Client: The target is a DUF192 domain-containing protein.

Target sequence: MEIVHQESGEPLATTVEIADTRLARARGLMFRQSIPDDDALVLSYDGQSTRRLHMLFVPFDIDAIWLADGVVQATKRLPAWIGHGRAVADTVVELPVGAADGVEPGDHVRLAQTGQSRSSHVQ

Starting minibinder sequence: DEEDEEVEELLEFFEANKEATIREARSNPELRQRMRAAVEHLAEFFVEELEEDPDDEEFEIVLILFEALLEVVQEVDRRR

A model of the two together, with the target as the first chain:
Amino acid sequence: MEIVHQESGEPLATTVEIADTRLARARGLMFRQSIPDDDALVLSYDGQSTRRLHMLFVPFDIDAIWLADGVVQATKRLPAWIGHGRAVADTVVELPVGAADGVEPGDHVRLAQTGQSRSSHVQ
Amino acid sequence: DEEDEEVEELLEFFEANKEATIREARSNPELRQRMRAAVEHLAEFFVEELEEDPDDEEFEIVLILFEALLEVVQEVDRRR
């Protein structure tokens, strides 16, 4: 699975972790040491509402994208520990710093299957 | 209640990671400064959020994490 910025045709991430329960979203990136360059954590919600991000216990900076029906509502770089942000969204994509540089509000972002199994290496 | 169980699981997750965080903070002055700054920023953030969006369902979780952060900071200071 990958996340694609449709306007550029470029992937934002090629390894995707989905957090679709309240607990998984709350845990987020807390207590991790880093996020790899091609990884994303996707916070998936039921419906659209104000979605707040915090960086408590997250010791590295990230780029964040808020999405509503695949349309970018906001992007923000969140510094370690003190970063916070919000926008109306049904999905939030947390990415390594730099990954959202070319992404602007109004752009389209989608999750796409890469055509390969995402559960393990295909050997 | 499922929501009460989720809060308890979050607290258990924090407790499992708390001691390592405290240990790291004791040996890392930059980390201690960031944690204290996070306390100050988050208190200010809560005041603004209460005024603007009173029905955010995830606000309880942020409060729990803020209390957890305060506990860590206090414990780090206690053992200096």

Consultant: The structures are predicted, and every binding outcome is computed from their interfaces rather than measured.

Client: In the first trial, binder Leu42 rests against target Leu56, and binder Leu65 against target Met30 and His54. Assume Leu42Asn + Leu65Ala is introduced. Is binding predicted to drop?

Consultant: No, it's predicted to rise, and this becomes the parent sequence. Asn42 still meets target Leu56, while Ala65 only grazes the surface. Binder Val62 and Phe66 now reach target His54 and Leu56, respectively. A smaller residue at 65 may let the third helix settle closer, though neither substitution is tested alone.

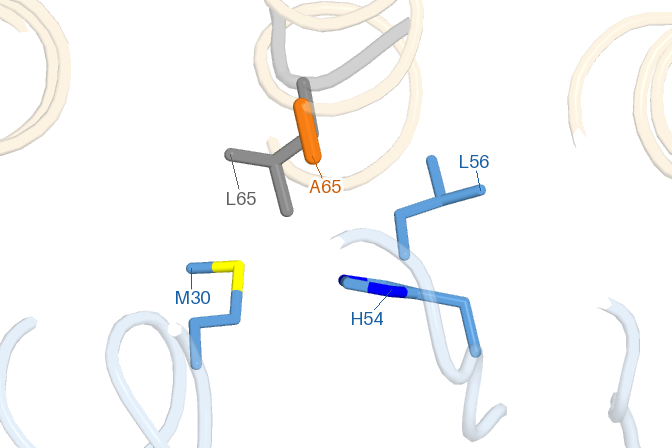
Leu65Ala, with the old side chain gray, the new one orange, and target Met30, His54 and Leu56 blue. In every panel, a dashed line is a polar contact in that particular model; some don't hold up in repeat predictions, and the text doesn't count them.

Client: Binder Glu6 forms a salt bridge with target Arg22, loop residue Asp53 brushes target Arg52, and Ala65 grazes target His54, Leu56 and Phe57. How does Glu6Arg + Asp53Pro + Ala65Leu stack up against the parent sequence?

Consultant: Far behind it in predicted binding. Arg6 puts a positive charge beside target Arg22, Pro53 makes no lasting contact, and Leu65 returns to target Met30 while binder Phe66 loses target Leu56. Charge repulsion and renewed bulk at 65 are both plausible causes.

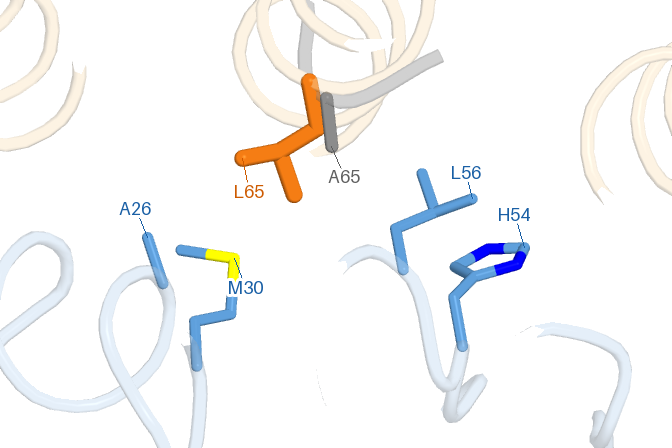
Ala65Leu beside target Ala26, Met30, His54 and Leu56.

Client: Binder Leu10 touches target Leu23 and Ala26, Glu52 pairs with target Arg86, and Leu69 lies on target Phe57. Does Leu10Phe + Glu52Asp + Leu69Val weaken or strengthen the grip?

Consultant: It weakens the predicted grip. Phe10 additionally reaches target Arg27 and Met30, Asp52 keeps the salt bridge, and Val69 touches target Leu56 as well as Phe57. These contacts don't explain the loss; touching more residues need not mean fitting better.

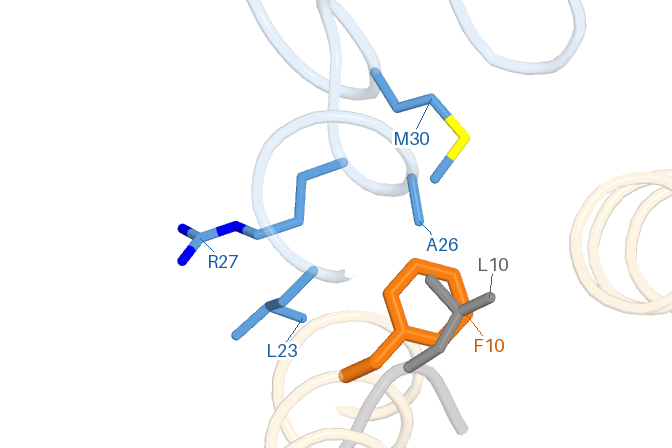
Leu10Phe with target Leu23, Ala26, Arg27 and Met30.

Client: Binder Phe45, in the second helix, leans on target His84. With Phe45Met, is binding predicted to drop?

Consultant: No, it's predicted to stay about level, and the parent sequence keeps Phe45. Methionine also meets target His84, so a flexible hydrophobic chain can apparently stand in for the ring.

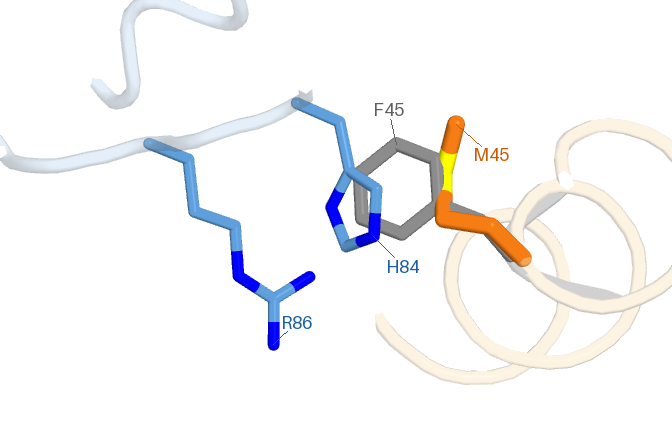
Phe45Met near target His84 and Arg86.

Client: Binder Asn17 sits against target Phe31, and Leu69 against target Phe57. How does Asn17Asp + Leu69Arg compare with the parent sequence?

Consultant: Its predicted binding falls far behind. The binder has no reliable placement on the target, so the new contacts are unknown. Both substitutions bring charge to hydrophobic rings, where shedding water would probably be costly.

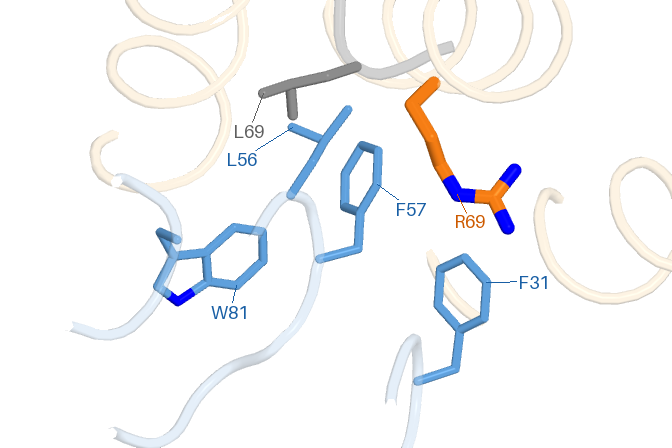
Leu69Arg with target Phe31, Leu56, Phe57 and Trp81.

Client: Binder Ile61, in the third helix, contacts Arg22 and Ala26 on a target helix. Does Ile61Leu loosen or tighten the grip?

Consultant: It's predicted to tighten it greatly, and Leu61 joins the parent sequence. Leucine touches the same two residues. Elsewhere, binder Ala38 takes over from His41 against target Ile82, and Phe45 gains target Gly85 and Arg86. Moving the side chain's branch one carbon outward may improve the fit and shift how the binder sits; leucine also suits helices better than isoleucine.

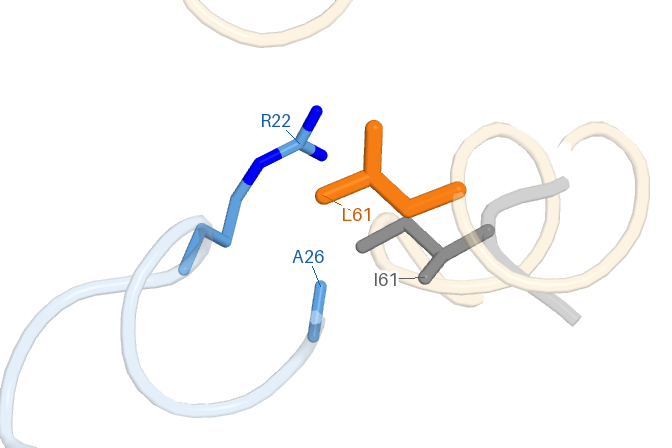
Ile61Leu beside target Arg22 and Ala26.

Client: Binder Ala65 now just skims target Met30, His54, Leu56 and Phe57. Assume Ala65Arg is introduced. Is binding predicted to fall?

Consultant: Yes, it's predicted to fall sharply. Arg65 presses on target Met30 and hydrogen-bonds to the backbone of target His54, but the contacts just gained by binder Ala38 and Phe45 disappear. A long, charged side chain probably crowds this largely hydrophobic patch and displaces the second helix.

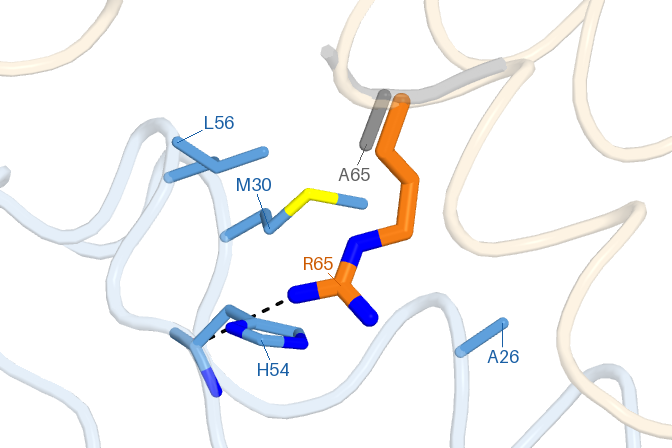
Ala65Arg among target Ala26, Met30, His54 and Leu56.

Client: Binder Glu6 pairs with target Arg22, His41 hardly reaches target Ile82 and His84, and Glu49 forms salt bridges with target Arg52 and Arg86. Where does Glu6Asp + His41Ser + Glu49Trp stand against the parent sequence?

Consultant: Ahead of it in predicted binding, so all three are carried forward. Asp6 keeps the salt bridge and nestles against target Arg22. Ser41 hydrogen-bonds to target His84 and the backbone of target Ile82. Trp49 gives up both salt bridges but lies against target Arg52. The small serine may fit the target loop better, and aromatic rings suit arginine's flat, charged tip, but the credit can't be divided.

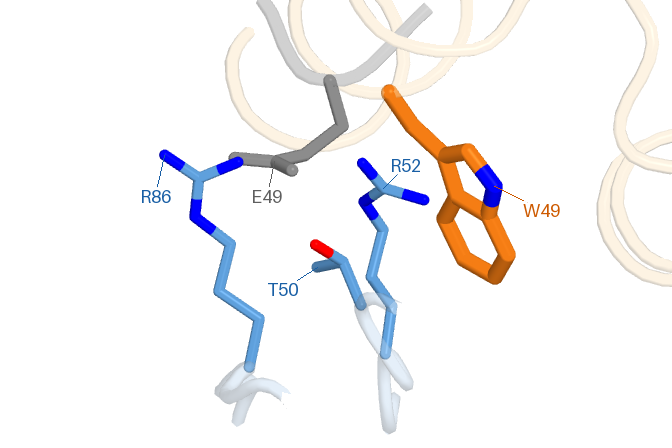
Glu49Trp with target Thr50, Arg52 and Arg86.

Client: Binder Met35 rests on Trp81 in a target loop. Does Met35Leu weaken or strengthen the hold?

Consultant: Neither; the predicted hold is essentially unchanged, and Met35 stays. Leu35 covers the same ring, while binder Thr21 shifts from target Phe57 to Trp81. Either hydrophobic side chain seems adequate here.

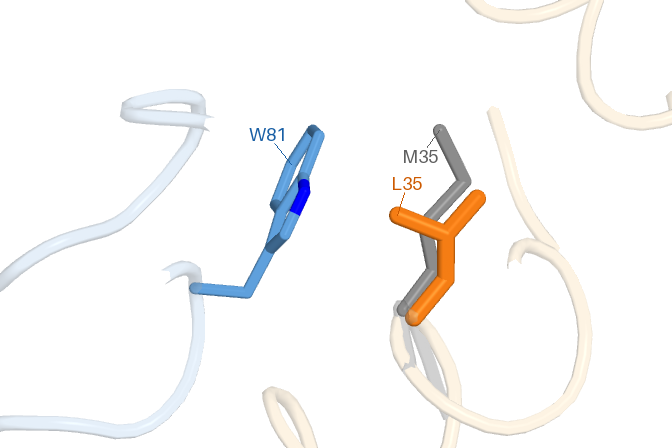
Met35Leu beside target Trp81.

Client: Binder Met35 touches target Trp81, and Ala68 touches target Phe57. Suppose Met35Tyr + Ala68Tyr is introduced. Is binding expected to drop?

Consultant: Yes, a large drop is predicted. Each tyrosine keeps its predecessor's partner, but binder Thr21 loses target Phe57 and binder Leu31 loses target Trp81. The bulky rings may push their neighbors away. The size increase is greater at 68, though this trial doesn't isolate it.

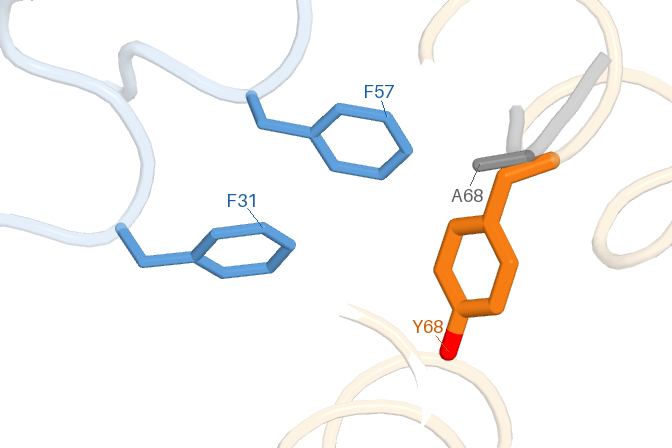
Ala68Tyr near target Phe31 and Phe57.

Client: Binder Leu31, Arg34 and Leu69 all touch target Trp81. Arg34 also hydrogen-bonds to the backbone of target Ala80, and Leu69 meets target Phe57. How does Leu31Val + Arg34Val + Leu69Phe stack up?

Consultant: Roughly level in predicted binding, so the parent sequence stands. Val31 scarcely reaches target Trp81, and Val34 touches it but lacks the hydrogen bond. Phe69 keeps both aromatic partners and adds target Leu56. Gains and losses may cancel, or each may matter little.

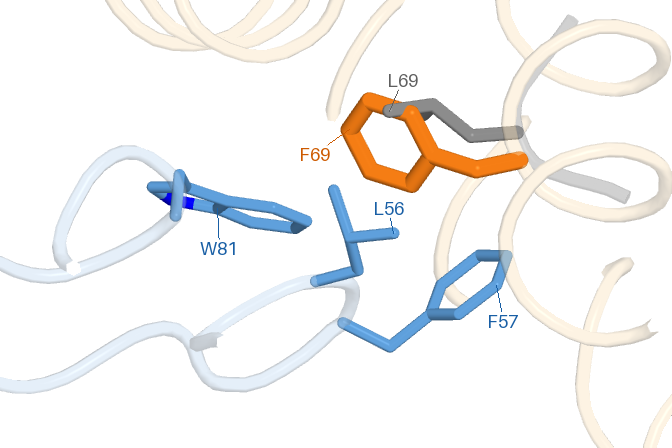
Leu69Phe with target Leu56, Phe57 and Trp81.

Client: Binder Phe14 nestles among target Met30, Phe31 and Phe57, Arg34 engages target Ala80 and Trp81, and Trp49 covers target Arg52. Does Phe14Met + Arg34Ile + Trp49Arg weaken or strengthen the grip?

Consultant: It's predicted to weaken it. Met14 keeps the same partners, Ile34 retains target Trp81 without the backbone hydrogen bond, and Arg49 sits close to target Arg52. Repulsion between the arginines is a likely contributor, although losing the ring at 14 could also matter.

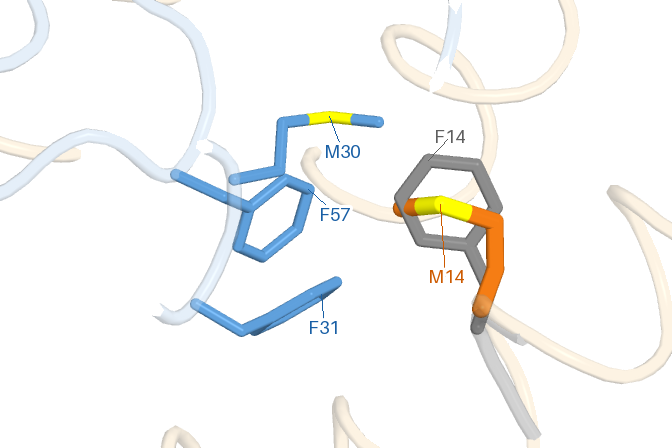
Phe14Met among target Met30, Phe31 and Phe57.

Client: Binder Asp6 pairs with target Arg22, Asn42 now only brushes target His54, Leu56 and the Trp81 loop, and Phe45 contacts target Arg52, His84 and Gly85. With Asp6Glu + Asn42Phe + Phe45Tyr, is binding predicted to drop?

Consultant: Yes, predicted to drop. Glu6 keeps the salt bridge, Phe42 settles on target His54 and Leu56, and Tyr45 hydrogen-bonds to the backbone of target Gly85. However, binder Ser41 loses its backbone hydrogen bond to target His84, and binder Glu9 its salt bridge to target Arg27. Extra bulk on the second helix may disturb the fit.

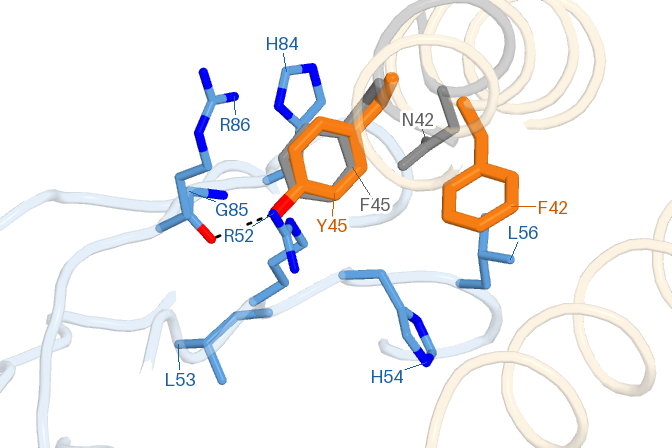
Asn42Phe + Phe45Tyr with target Arg52, His54, Leu56, His84 and Gly85.

Client: Binder Asp6 lies against target Arg22 and complements its charge. How does Asp6Tyr alone compare with the parent sequence?

Consultant: It trails in predicted binding. Tyr6 touches target Arg22 and Leu23 but cannot form a salt bridge. Binder Glu60 also loses its bridge to that arginine, though binder Glu3 gains one. An acid at 6 appears more useful than added surface.

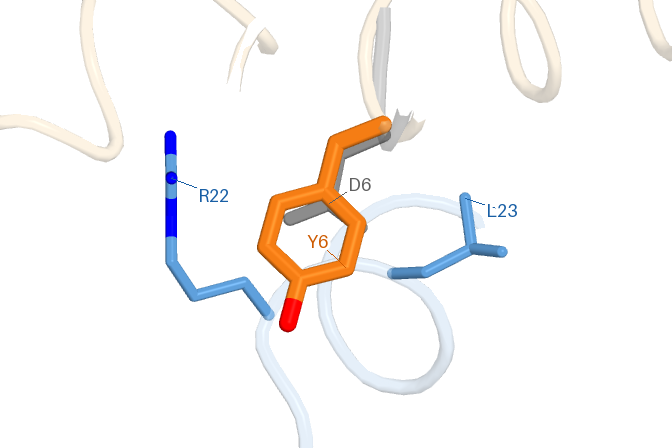
Asp6Tyr beside target Arg22 and Leu23.

Client: Binder Phe45 contacts target Arg52, His84 and Gly85, the backbone of Glu57 hydrogen-bonds to target Arg22, and Leu69 spans target Phe57 and Trp81. Does Phe45Asn + Glu57Tyr + Leu69Asn loosen or tighten the hold?

Consultant: It loosens the modelled hold. Asn45 keeps only target His84, and Asn69 trades target Trp81 for Leu56. Tyr57 preserves the backbone bond and leans on target Arg22. Small polar side chains probably cover these surfaces less well than the hydrophobic ones they replace.

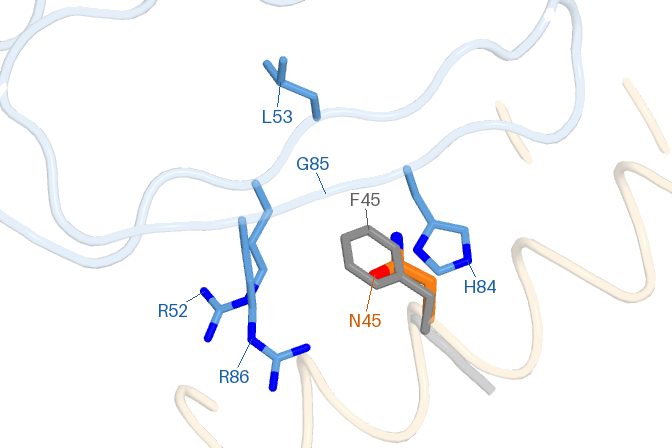
Phe45Asn near target Arg52, His84, Gly85 and Arg86.

Client: Binder Arg34 lies along target Trp81 and bonds to the backbone of target Ala80. Assume Arg34Lys is introduced. Is binding predicted to fall?

Consultant: No, it's predicted to stay about level, and Arg34 is retained. Lys34 still rests on target Trp81 but loses the hydrogen bond, which suggests that bond contributes little.

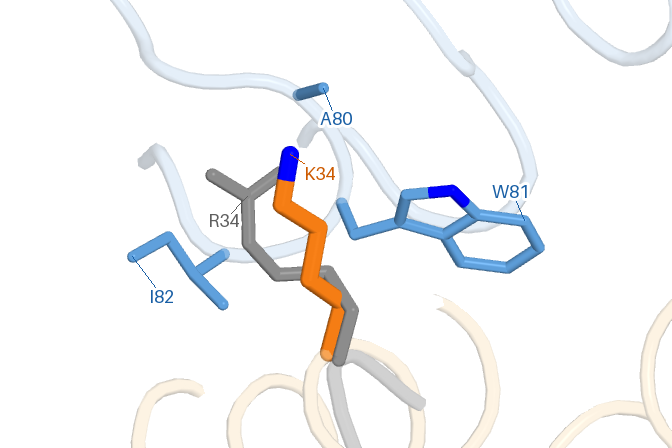
Arg34Lys with target Ala80, Trp81 and Ile82.

Client: Binder Phe45 and Trp49 both touch target Arg52, and Phe45 also reaches target His84 and Gly85. How does Phe45Tyr + Trp49Arg fare against the parent sequence?

Consultant: It comes behind in predicted binding. Tyr45 keeps target Arg52 and His84 but not Gly85. Arg49 again brings positive charge to target Arg52, which loses its salt bridge with binder Asp53. Repulsion fits both Arg49 variants, but both Tyr45 variants lose the backbone bond from binder Ser41 to target His84, so either substitution could be responsible.

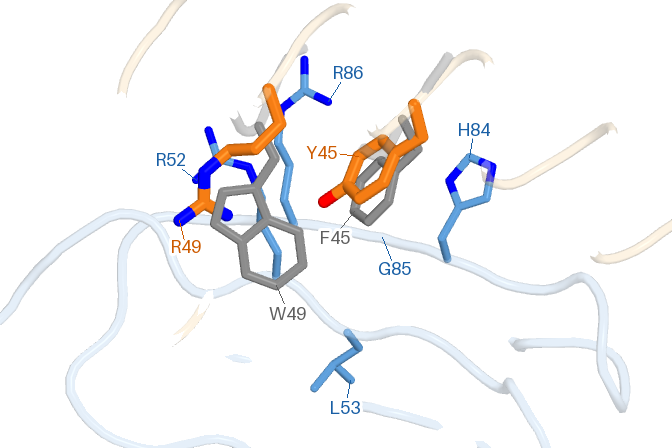
Phe45Tyr + Trp49Arg beside target Arg52, His84, Gly85 and Arg86.

Client: Which design is best overall?

Consultant: The one carrying Glu6Asp + His41Ser + Leu42Asn + Glu49Trp + Ile61Leu + Leu65Ala. Its predicted binding is far better than the starting design's, and its interface is modelled with confidence.

Final sequence: DEEDEDVEELLEFFEANKEATIREARSNPELRQRMRAAVESNAEFFVEWLEEDPDDEEFELVLIAFEALLEVVQEVDRRR

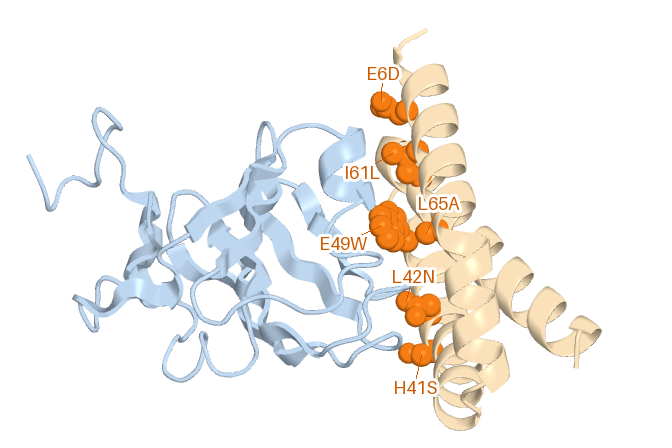
The whole final complex, with the target pale blue, the binder pale orange, and side chains that differ from the start as orange spheres.

Client: What does this target want from a binder?

Consultant: The predictions favor a hydrophobic center bordered by acids. Binder Phe13, Phe14, Phe46, Phe66 and Leu69 cover target Met30, Phe31, Leu56 and Phe57. Binder Asp6 and Glu60 pair with target Arg22, and binder Glu52, Asp53 and Asp56 with target Arg52.

Single substitutions give the clearest preferences on the binder: leucine over isoleucine at 61, alanine over arginine at 65, and aspartate over tyrosine at 6. They also show tolerance for lysine at 34, leucine at 35 and methionine at 45. Support for Ser41, Asn42, Trp49 and a small residue at 68 comes only from combined substitutions.

The predictions argue against positive charge facing the target's arginines from 6 or 49, charged or polar residues at 69, and bulk at 65 or 68, even when the larger side chain makes contacts of its own.